# Minibinder designs against a TIR domain-containing protein

The target is a TIR domain-containing protein from Pseudonocardiaceae.

Target sequence: MSTDNTEMHLELGASGKPLVRVFLSFAGQDKTLVLRLWDLLAEALVIDRVFDFQLWRSDEAILVGEGWDDRIHNALSAAEVGVVALSNAFLGSEYITGVELPALVDVPGKRVVPLLLRKTSKQADWRGLKSKQIYGYERPFSDVRGMSARDAWVNGLVTEMHRVLARYAIHADKQQ

Starting binder sequence: SDEEDKLMIDLGRVFIAAVRVKIKEAGDDEEKKALIRKSIDNAMDVVEDSLSAATNEENKADFEENLKQLDALYKQAQ

Computed backbone of the complex, before any changes:
Amino acid sequence: MSTDNTEMHLELGASGKPLVRVFLSFAGQDKTLVLRLWDLLAEALVIDRVFDFQLWRSDEAILVGEGWDDRIHNALSAAEVGVVALSNAFLGSEYITGVELPALVDVPGKRVVPLLLRKTSKQADWRGLKSKQIYGYERPFSDVRGMSARDAWVNGLVTEMHRVLARYAIHADKQQ
Amino acid sequence: SDEEDKLMIDLGRVFIAAVRVKIKEAGDDEEKKALIRKSIDNAMDVVEDSLSAATNEENKADFEENLKQLDALYKQAQ
């Protein structure tokens, strides 16, 4: 039985759908807004036909701080997908300055979904991330107004989570 | 859409790969095999709905291949 992070080991839930545990990482300054997003995501995921998603509780979220990089790597051994909420506060943290963010996104079987929570200048230091790697780069969650538009934004995030899971398993299945 | 179909095809392949592992792990455990069969039934329903809506012939063939493999796995889990 493999326990390494290059192969996703899926448990089956009581529903018969594969279990997918999802961690959350964000800067503490963003807590109120990111938890609104998290609640909407939980609502969207409860009716997912493909996976049985289990979101980490907010008190288990990985806040930006000391040892962030190591804590993300540890989370990837316990969860199948990670959501990282980007903002000025996140990108500007001293604890992120030396981190290679693309290494978490561009590895084989990409399992982390960076999203743009708050409007950030296109001229800002994105810590090596490219716009194509960031969900909501053109329209951050904070710019989405109204319940219907926020639901649609979150449904797009679910689609991106599905893409990450599809790419991860395909790479693991085809690699020797 | 065509892009949505390709995603659903890829997710089906993910599921098929995972189920093969689960069948090996289950061995003769009837409770585990019953859960696996339930899982395959759910997956087949999702793929059949996608196939019925598909218009691209290459995508239809890919959905049909996923169904063929799911059916074979169901039989292995009996």

All structures and binding effects described here are computed predictions, not measurements.

## D10->L and E25->R

What do D10->L and E25->R do in the binder's first helix, where D10 rests against target I170 and E25 has no lasting contact?

The design is predicted to bind worse than the start, which remains the current lead. The leucine touches target A166 and I170, the arginine finds no partner, and binder A18 loses contact with target L10. Either replacement could be responsible.

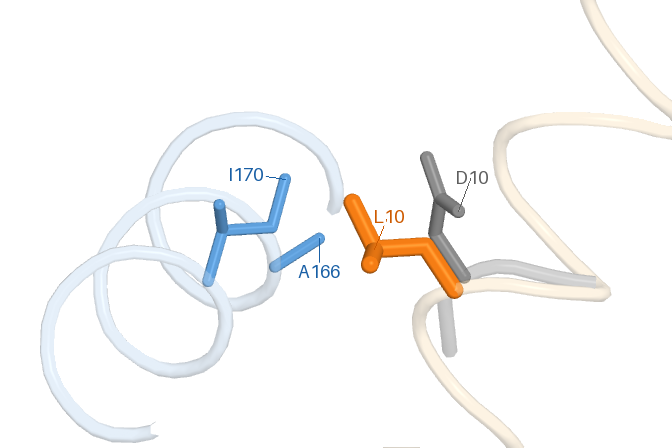
D10->L is shown with the old side chain gray, the new one orange, and target A166 and I170 blue. Here and below, any dashes link polar atoms that lie close in one sampled model; only those that persist from model to model count as bonds in the text.

## M44->K

Does M44->K matter, given that this methionine in the binder's second helix has no regular contact with the target?

Yes, this design is predicted to bind better and becomes the current lead, so K44 carries forward. The lysine also stays off the target, and binder K22 loses its hydrogen bond to the backbone of target L10. The contacts do not explain the gain.

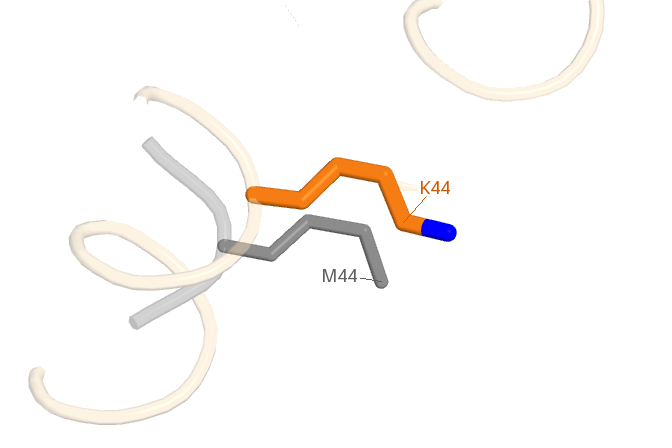
M44->K has no target residue near enough to draw.

## E25->N

Binder E25 grazes target H9 in the current lead, so what follows from E25->N?

The result is predicted to bind worse, and glutamate stays. Asparagine makes no lasting contact, although binder K22 regains its hydrogen bond to target L10. The longer, negatively charged glutamate may be better suited to reaching the histidine.

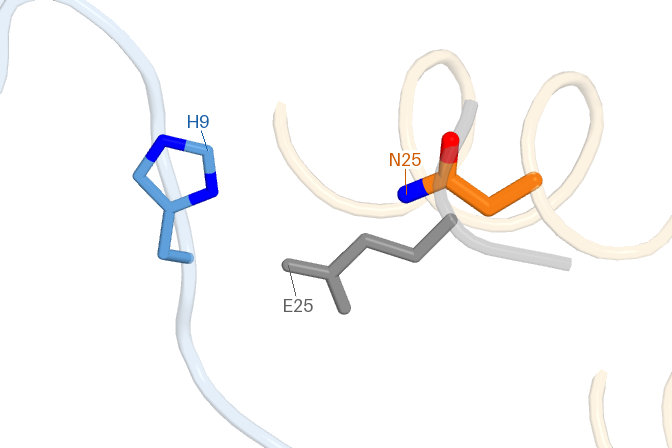
E25->N appears beside target H9.

## R13->N

How does R13->N fare, replacing a first-helix arginine that only brushes target A169?

Predicted binding is about the same, and the current lead stands. The asparagine loses that faint contact, suggesting that it contributes little.

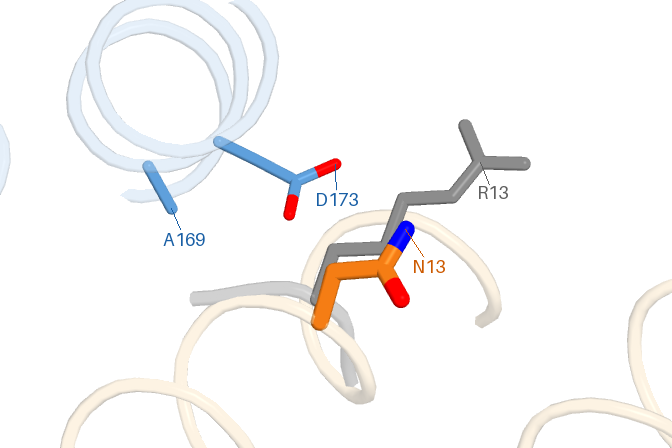
R13->N is drawn with target A169 and D173.

## E3->D

What if E3->D shortens the first-helix glutamate that forms a salt bridge with target R163?

The design is predicted to bind much like the current lead and is set aside. Aspartate keeps the charge but loses the bridge. An ion pair near the end of a helix may be worth little when water competes for both partners.

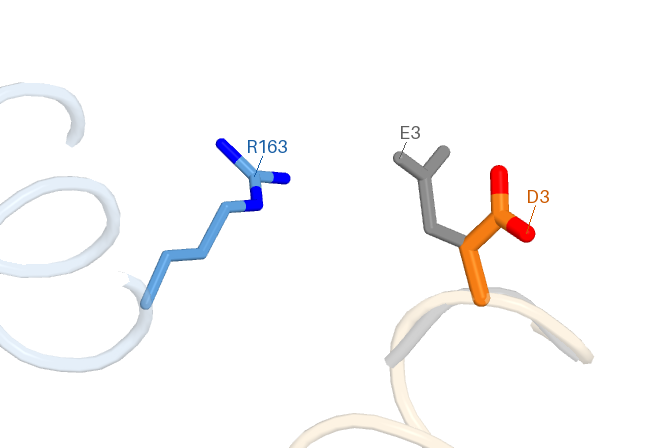
E3->D is shown with target R163.

## D10->Y and D49->N

Binder D10 skims target A166, A169 and I170, while D49 in the second helix forms a salt bridge with target R49. What comes of D10->Y with D49->N?

This pair is predicted to bind far worse and is dropped. Tyrosine only grazes target A166 and A169, and asparagine lies against R49 without the salt bridge. The lost charge pairing, the added bulk or both may be at fault.

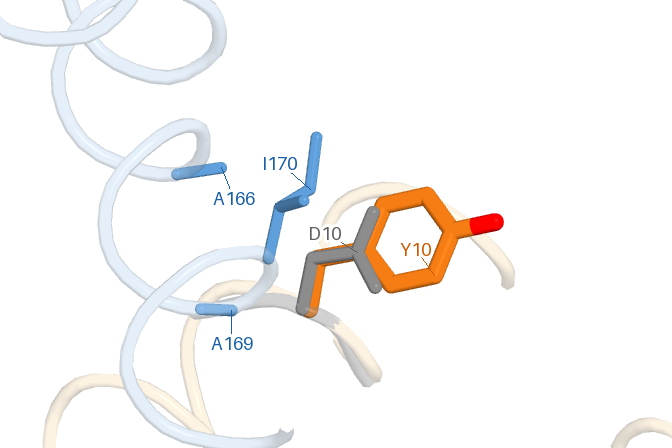
D10->Y appears with target A166, A169 and I170.

## D10->H and L11->Y

What happens when D10->H, at that lightly engaged position, accompanies L11->Y, where the binder's leucine nestles among target V50, F51, H162 and A166?

Compared with the current lead, which stays, the design is predicted to bind far worse. Histidine touches target I170 and hydrogen-bonds to D173, while tyrosine keeps target V50 and F51 but trades H162 and A166 for A169. The binder shifts: its N42 meets target K17, but its L7 and K22 lose target H162 and L12, respectively. Tyrosine's hydroxyl may suit this largely nonpolar patch poorly, though the histidine could also contribute.

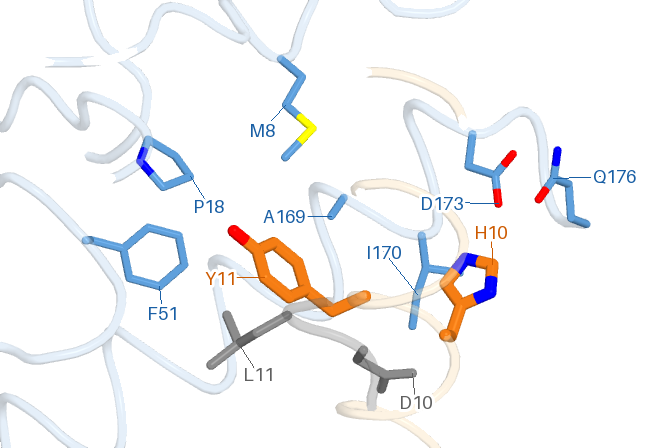
L11->Y and D10->H are shown with target residues including F51, A169, I170 and D173.

## I16->S

Does I16->S make a difference at a first-helix position with no persistent target contact?

Hardly any is predicted, and the current lead keeps isoleucine. Serine likewise finds no partner, and binder S39 loses its hydrogen bond to the backbone of target G16 at no evident cost.

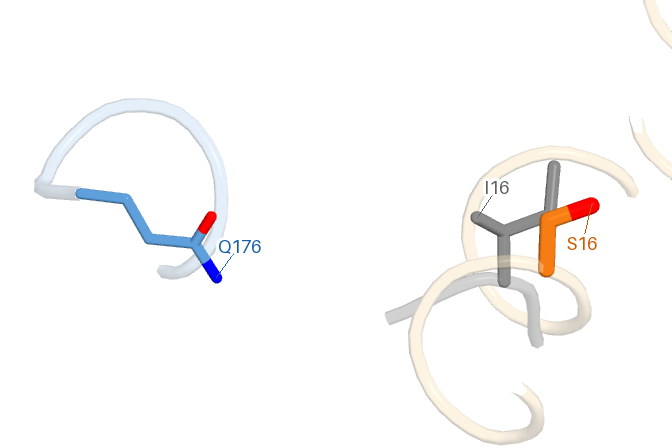
I16->S is drawn with target Q176.

## E3->D and A17->V

How does E3->D, at the salt bridge to target R163, combine with A17->V, at a first-helix alanine that does not engage the target?

The design is predicted to bind about as well as the current lead, and neither replacement is kept. Neither new side chain holds a target contact, while binder N42 gains a hydrogen bond to the backbone of target R49. Again the bridge looks dispensable.

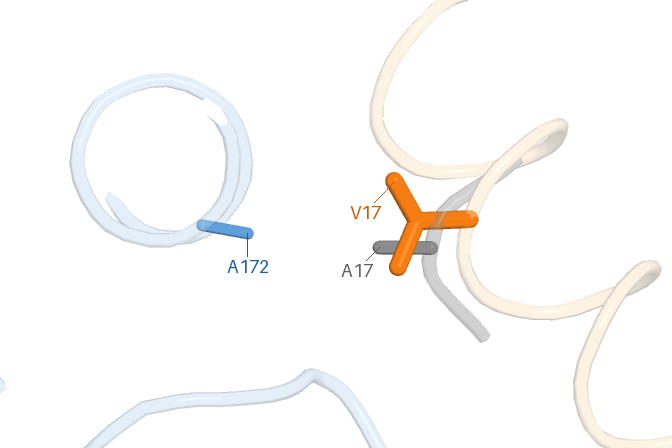
A17->V appears with target A172.

## L11->F and K24->Y

In the first helix, L11 sits against target V50, F51, H162 and A166, and K24 has no regular partner. What do L11->F and K24->Y bring?

Predicted binding is essentially level, leaving the current lead in place. Phenylalanine contacts target F51, A166 and A169, and tyrosine stays free. The binder shifts, so its E4 forms a salt bridge with target R163, its V14 reaches target I170, and its L7 trades target H162 for A166. A nonpolar ring seems tolerable at position 11, perhaps because new contacts offset lost ones.

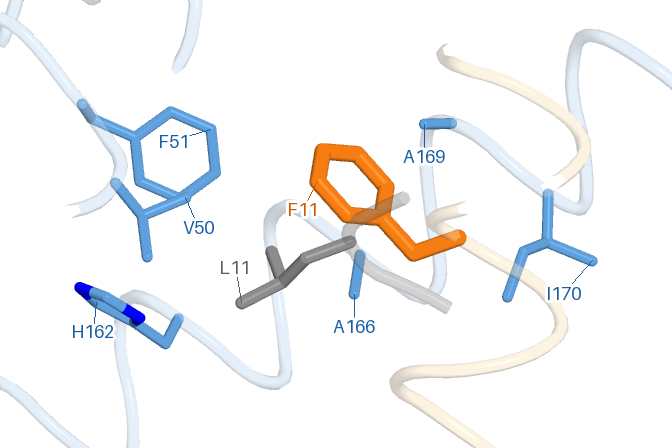
L11->F is shown among target V50, F51, H162, A166, A169 and I170.

## L11->E and S39->T

What about L11->E in that same patch, together with S39->T, where the second-helix serine hydrogen-bonds to the backbone of target G16?

The combination is predicted to bind far worse and is discarded. The binder cannot be placed reliably, so its new contacts are unknown. Burying a charge among nonpolar side chains is a likely cause, but a cost from threonine cannot be excluded.

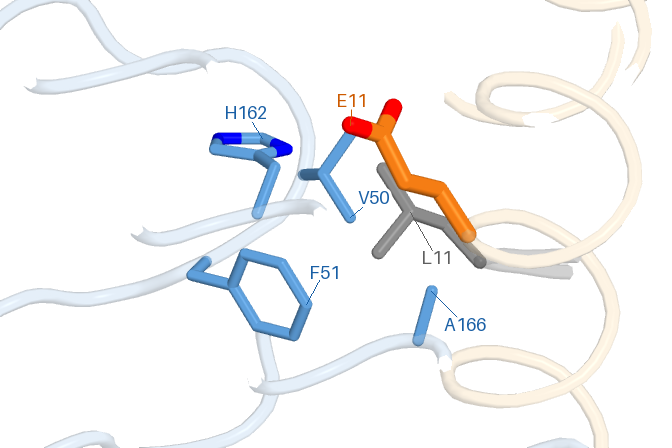
L11->E is drawn with target V50, F51, H162 and A166.

## R13->L

Does R13->L alter anything, given the binder arginine's glancing contact with target A169?

With leucine, the design is predicted to bind about the same, so arginine remains. The new side chain merely brushes target D173. As with asparagine, the result suggests a peripheral position.

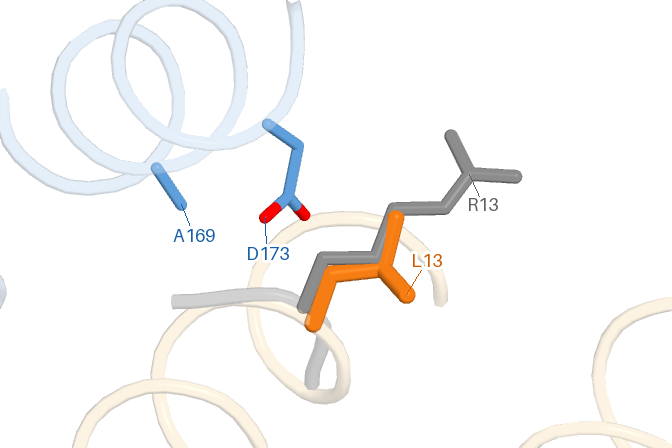
R13->L appears with target A169 and D173.

## D10->F and V21->L

Binder D10 lightly meets target A166, A169 and I170, and V21, further along the first helix, grazes target E7 and H9. How do D10->F and V21->L fare?

Together they give a design that is predicted to bind far worse, and neither is kept. Phenylalanine only skims target A166 and leucine holds no contact, though binder K22 recovers its hydrogen bond to target L10. Both may add nonpolar surface without burying it, but their effects cannot be separated.

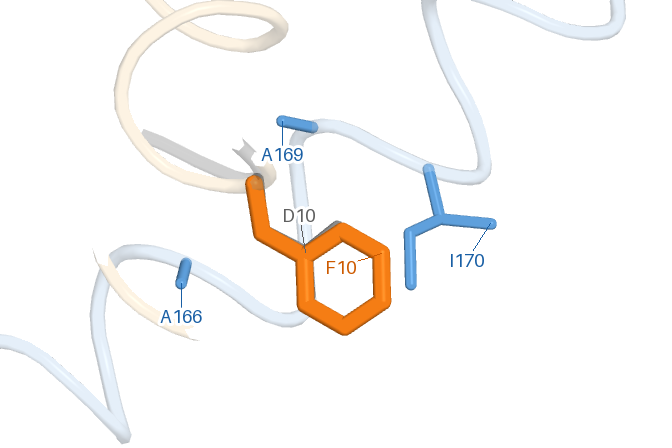
D10->F is shown with target A166, A169 and I170.

## A18->N and V21->I

What results from A18->N and V21->I, where the first-helix alanine rests on target L10 and the valine just reaches target E7 and H9?

This design is predicted to bind better and becomes the current lead, carrying both replacements forward. Asparagine keeps the contact with target L10 and hydrogen-bonds to its backbone, while isoleucine settles against target E7 and H9. Binder N42 gains a hydrogen bond to the backbone of target R49, and binder L11 loses target V50. Loops often leave backbone groups free for an amide to pair with, so a closer fit to this loop plausibly helps, though neither replacement can be credited alone.

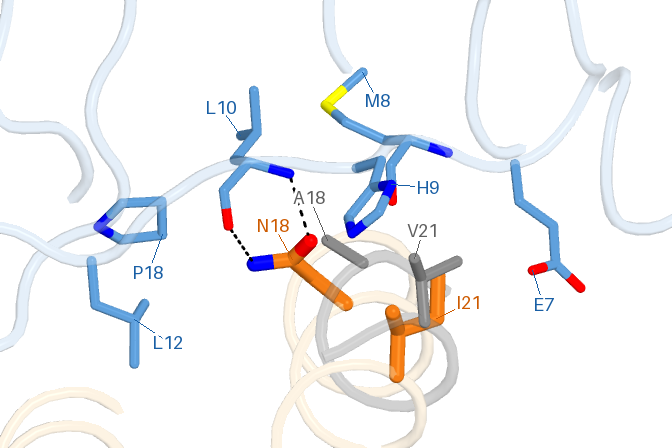
A18->N and V21->I are drawn with target residues including E7, H9 and L10.

## N56->K

What is the effect of N56->K, at a binder loop position with no lasting target contact?

Little changes in predicted binding, and the current lead is retained. Lysine makes no contact either, probably leaving its charge in solvent.

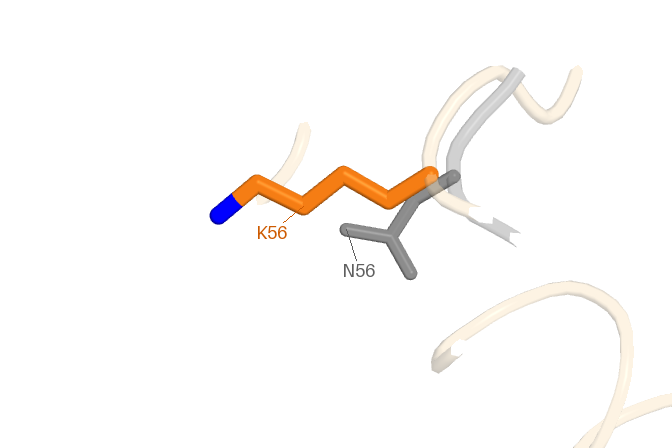
N56->K is shown with no target residue close enough to include.

## D45->S

Binder D45, in the second helix, brushes target R49, so what does D45->S do?

The design is predicted to bind on a par with the current lead and is not adopted. Serine hydrogen-bonds to target R49, while binder I21 loses contact with target H9. The two changes may cancel.

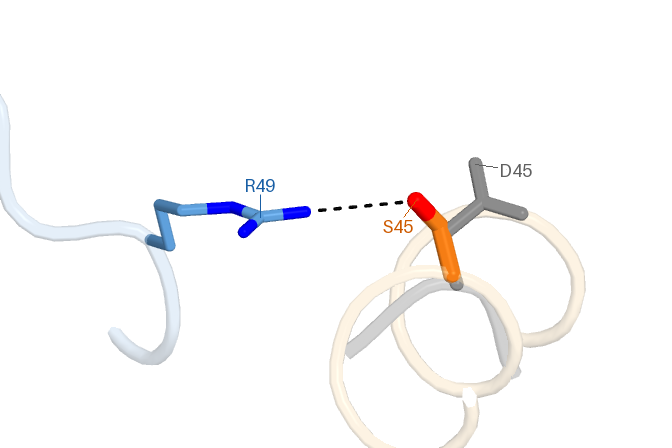
D45->S appears beside target R49.

## What the target wants

The best design overall carries A18->N, V21->I and M44->K. It is predicted to bind far better than the start, with a confidently modelled interface.

Final binder sequence: SDEEDKLMIDLGRVFIANVRIKIKEAGDDEEKKALIRKSIDNAKDVVEDSLSAATNEENKADFEENLKQLDALYKQAQ

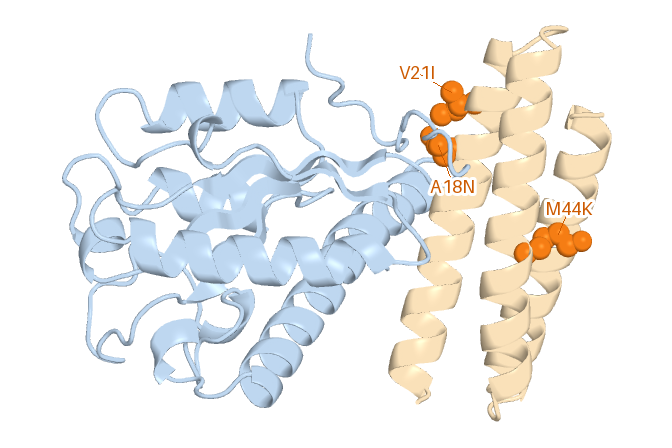
The final complex shows the target in pale blue and the binder in pale orange, with side chains that differ from the start as orange spheres.

The predictions favor a nonpolar face on the binder's first helix. Its L7, L11 and V14 cover the target helix around H162, A166 and A169, with L11 also meeting target F51, and binder F15 meeting target P18. Further along, they favor N18 together with a branched I21 against the target loop from E7 to L12. There, binder K22 hydrogen-bonds to the backbone of target L10 and pairs with target E11, and binder E25 hydrogen-bonds to target H9.

On the second helix, L35 and V46 supply nonpolar contact, while K38, S39 and N42 hydrogen-bond to the target backbone and the acidic D49 pairs with target R49. Lysine is favored over methionine at position 44, for reasons the contacts leave open.

The predictions argue against shortening binder E25 to asparagine. They also disfavor designs with leucine or a ring at binder position 10, tyrosine or glutamate at 11, leucine at 21, threonine at 39 or asparagine at 49, although each of those warnings rests on paired replacements.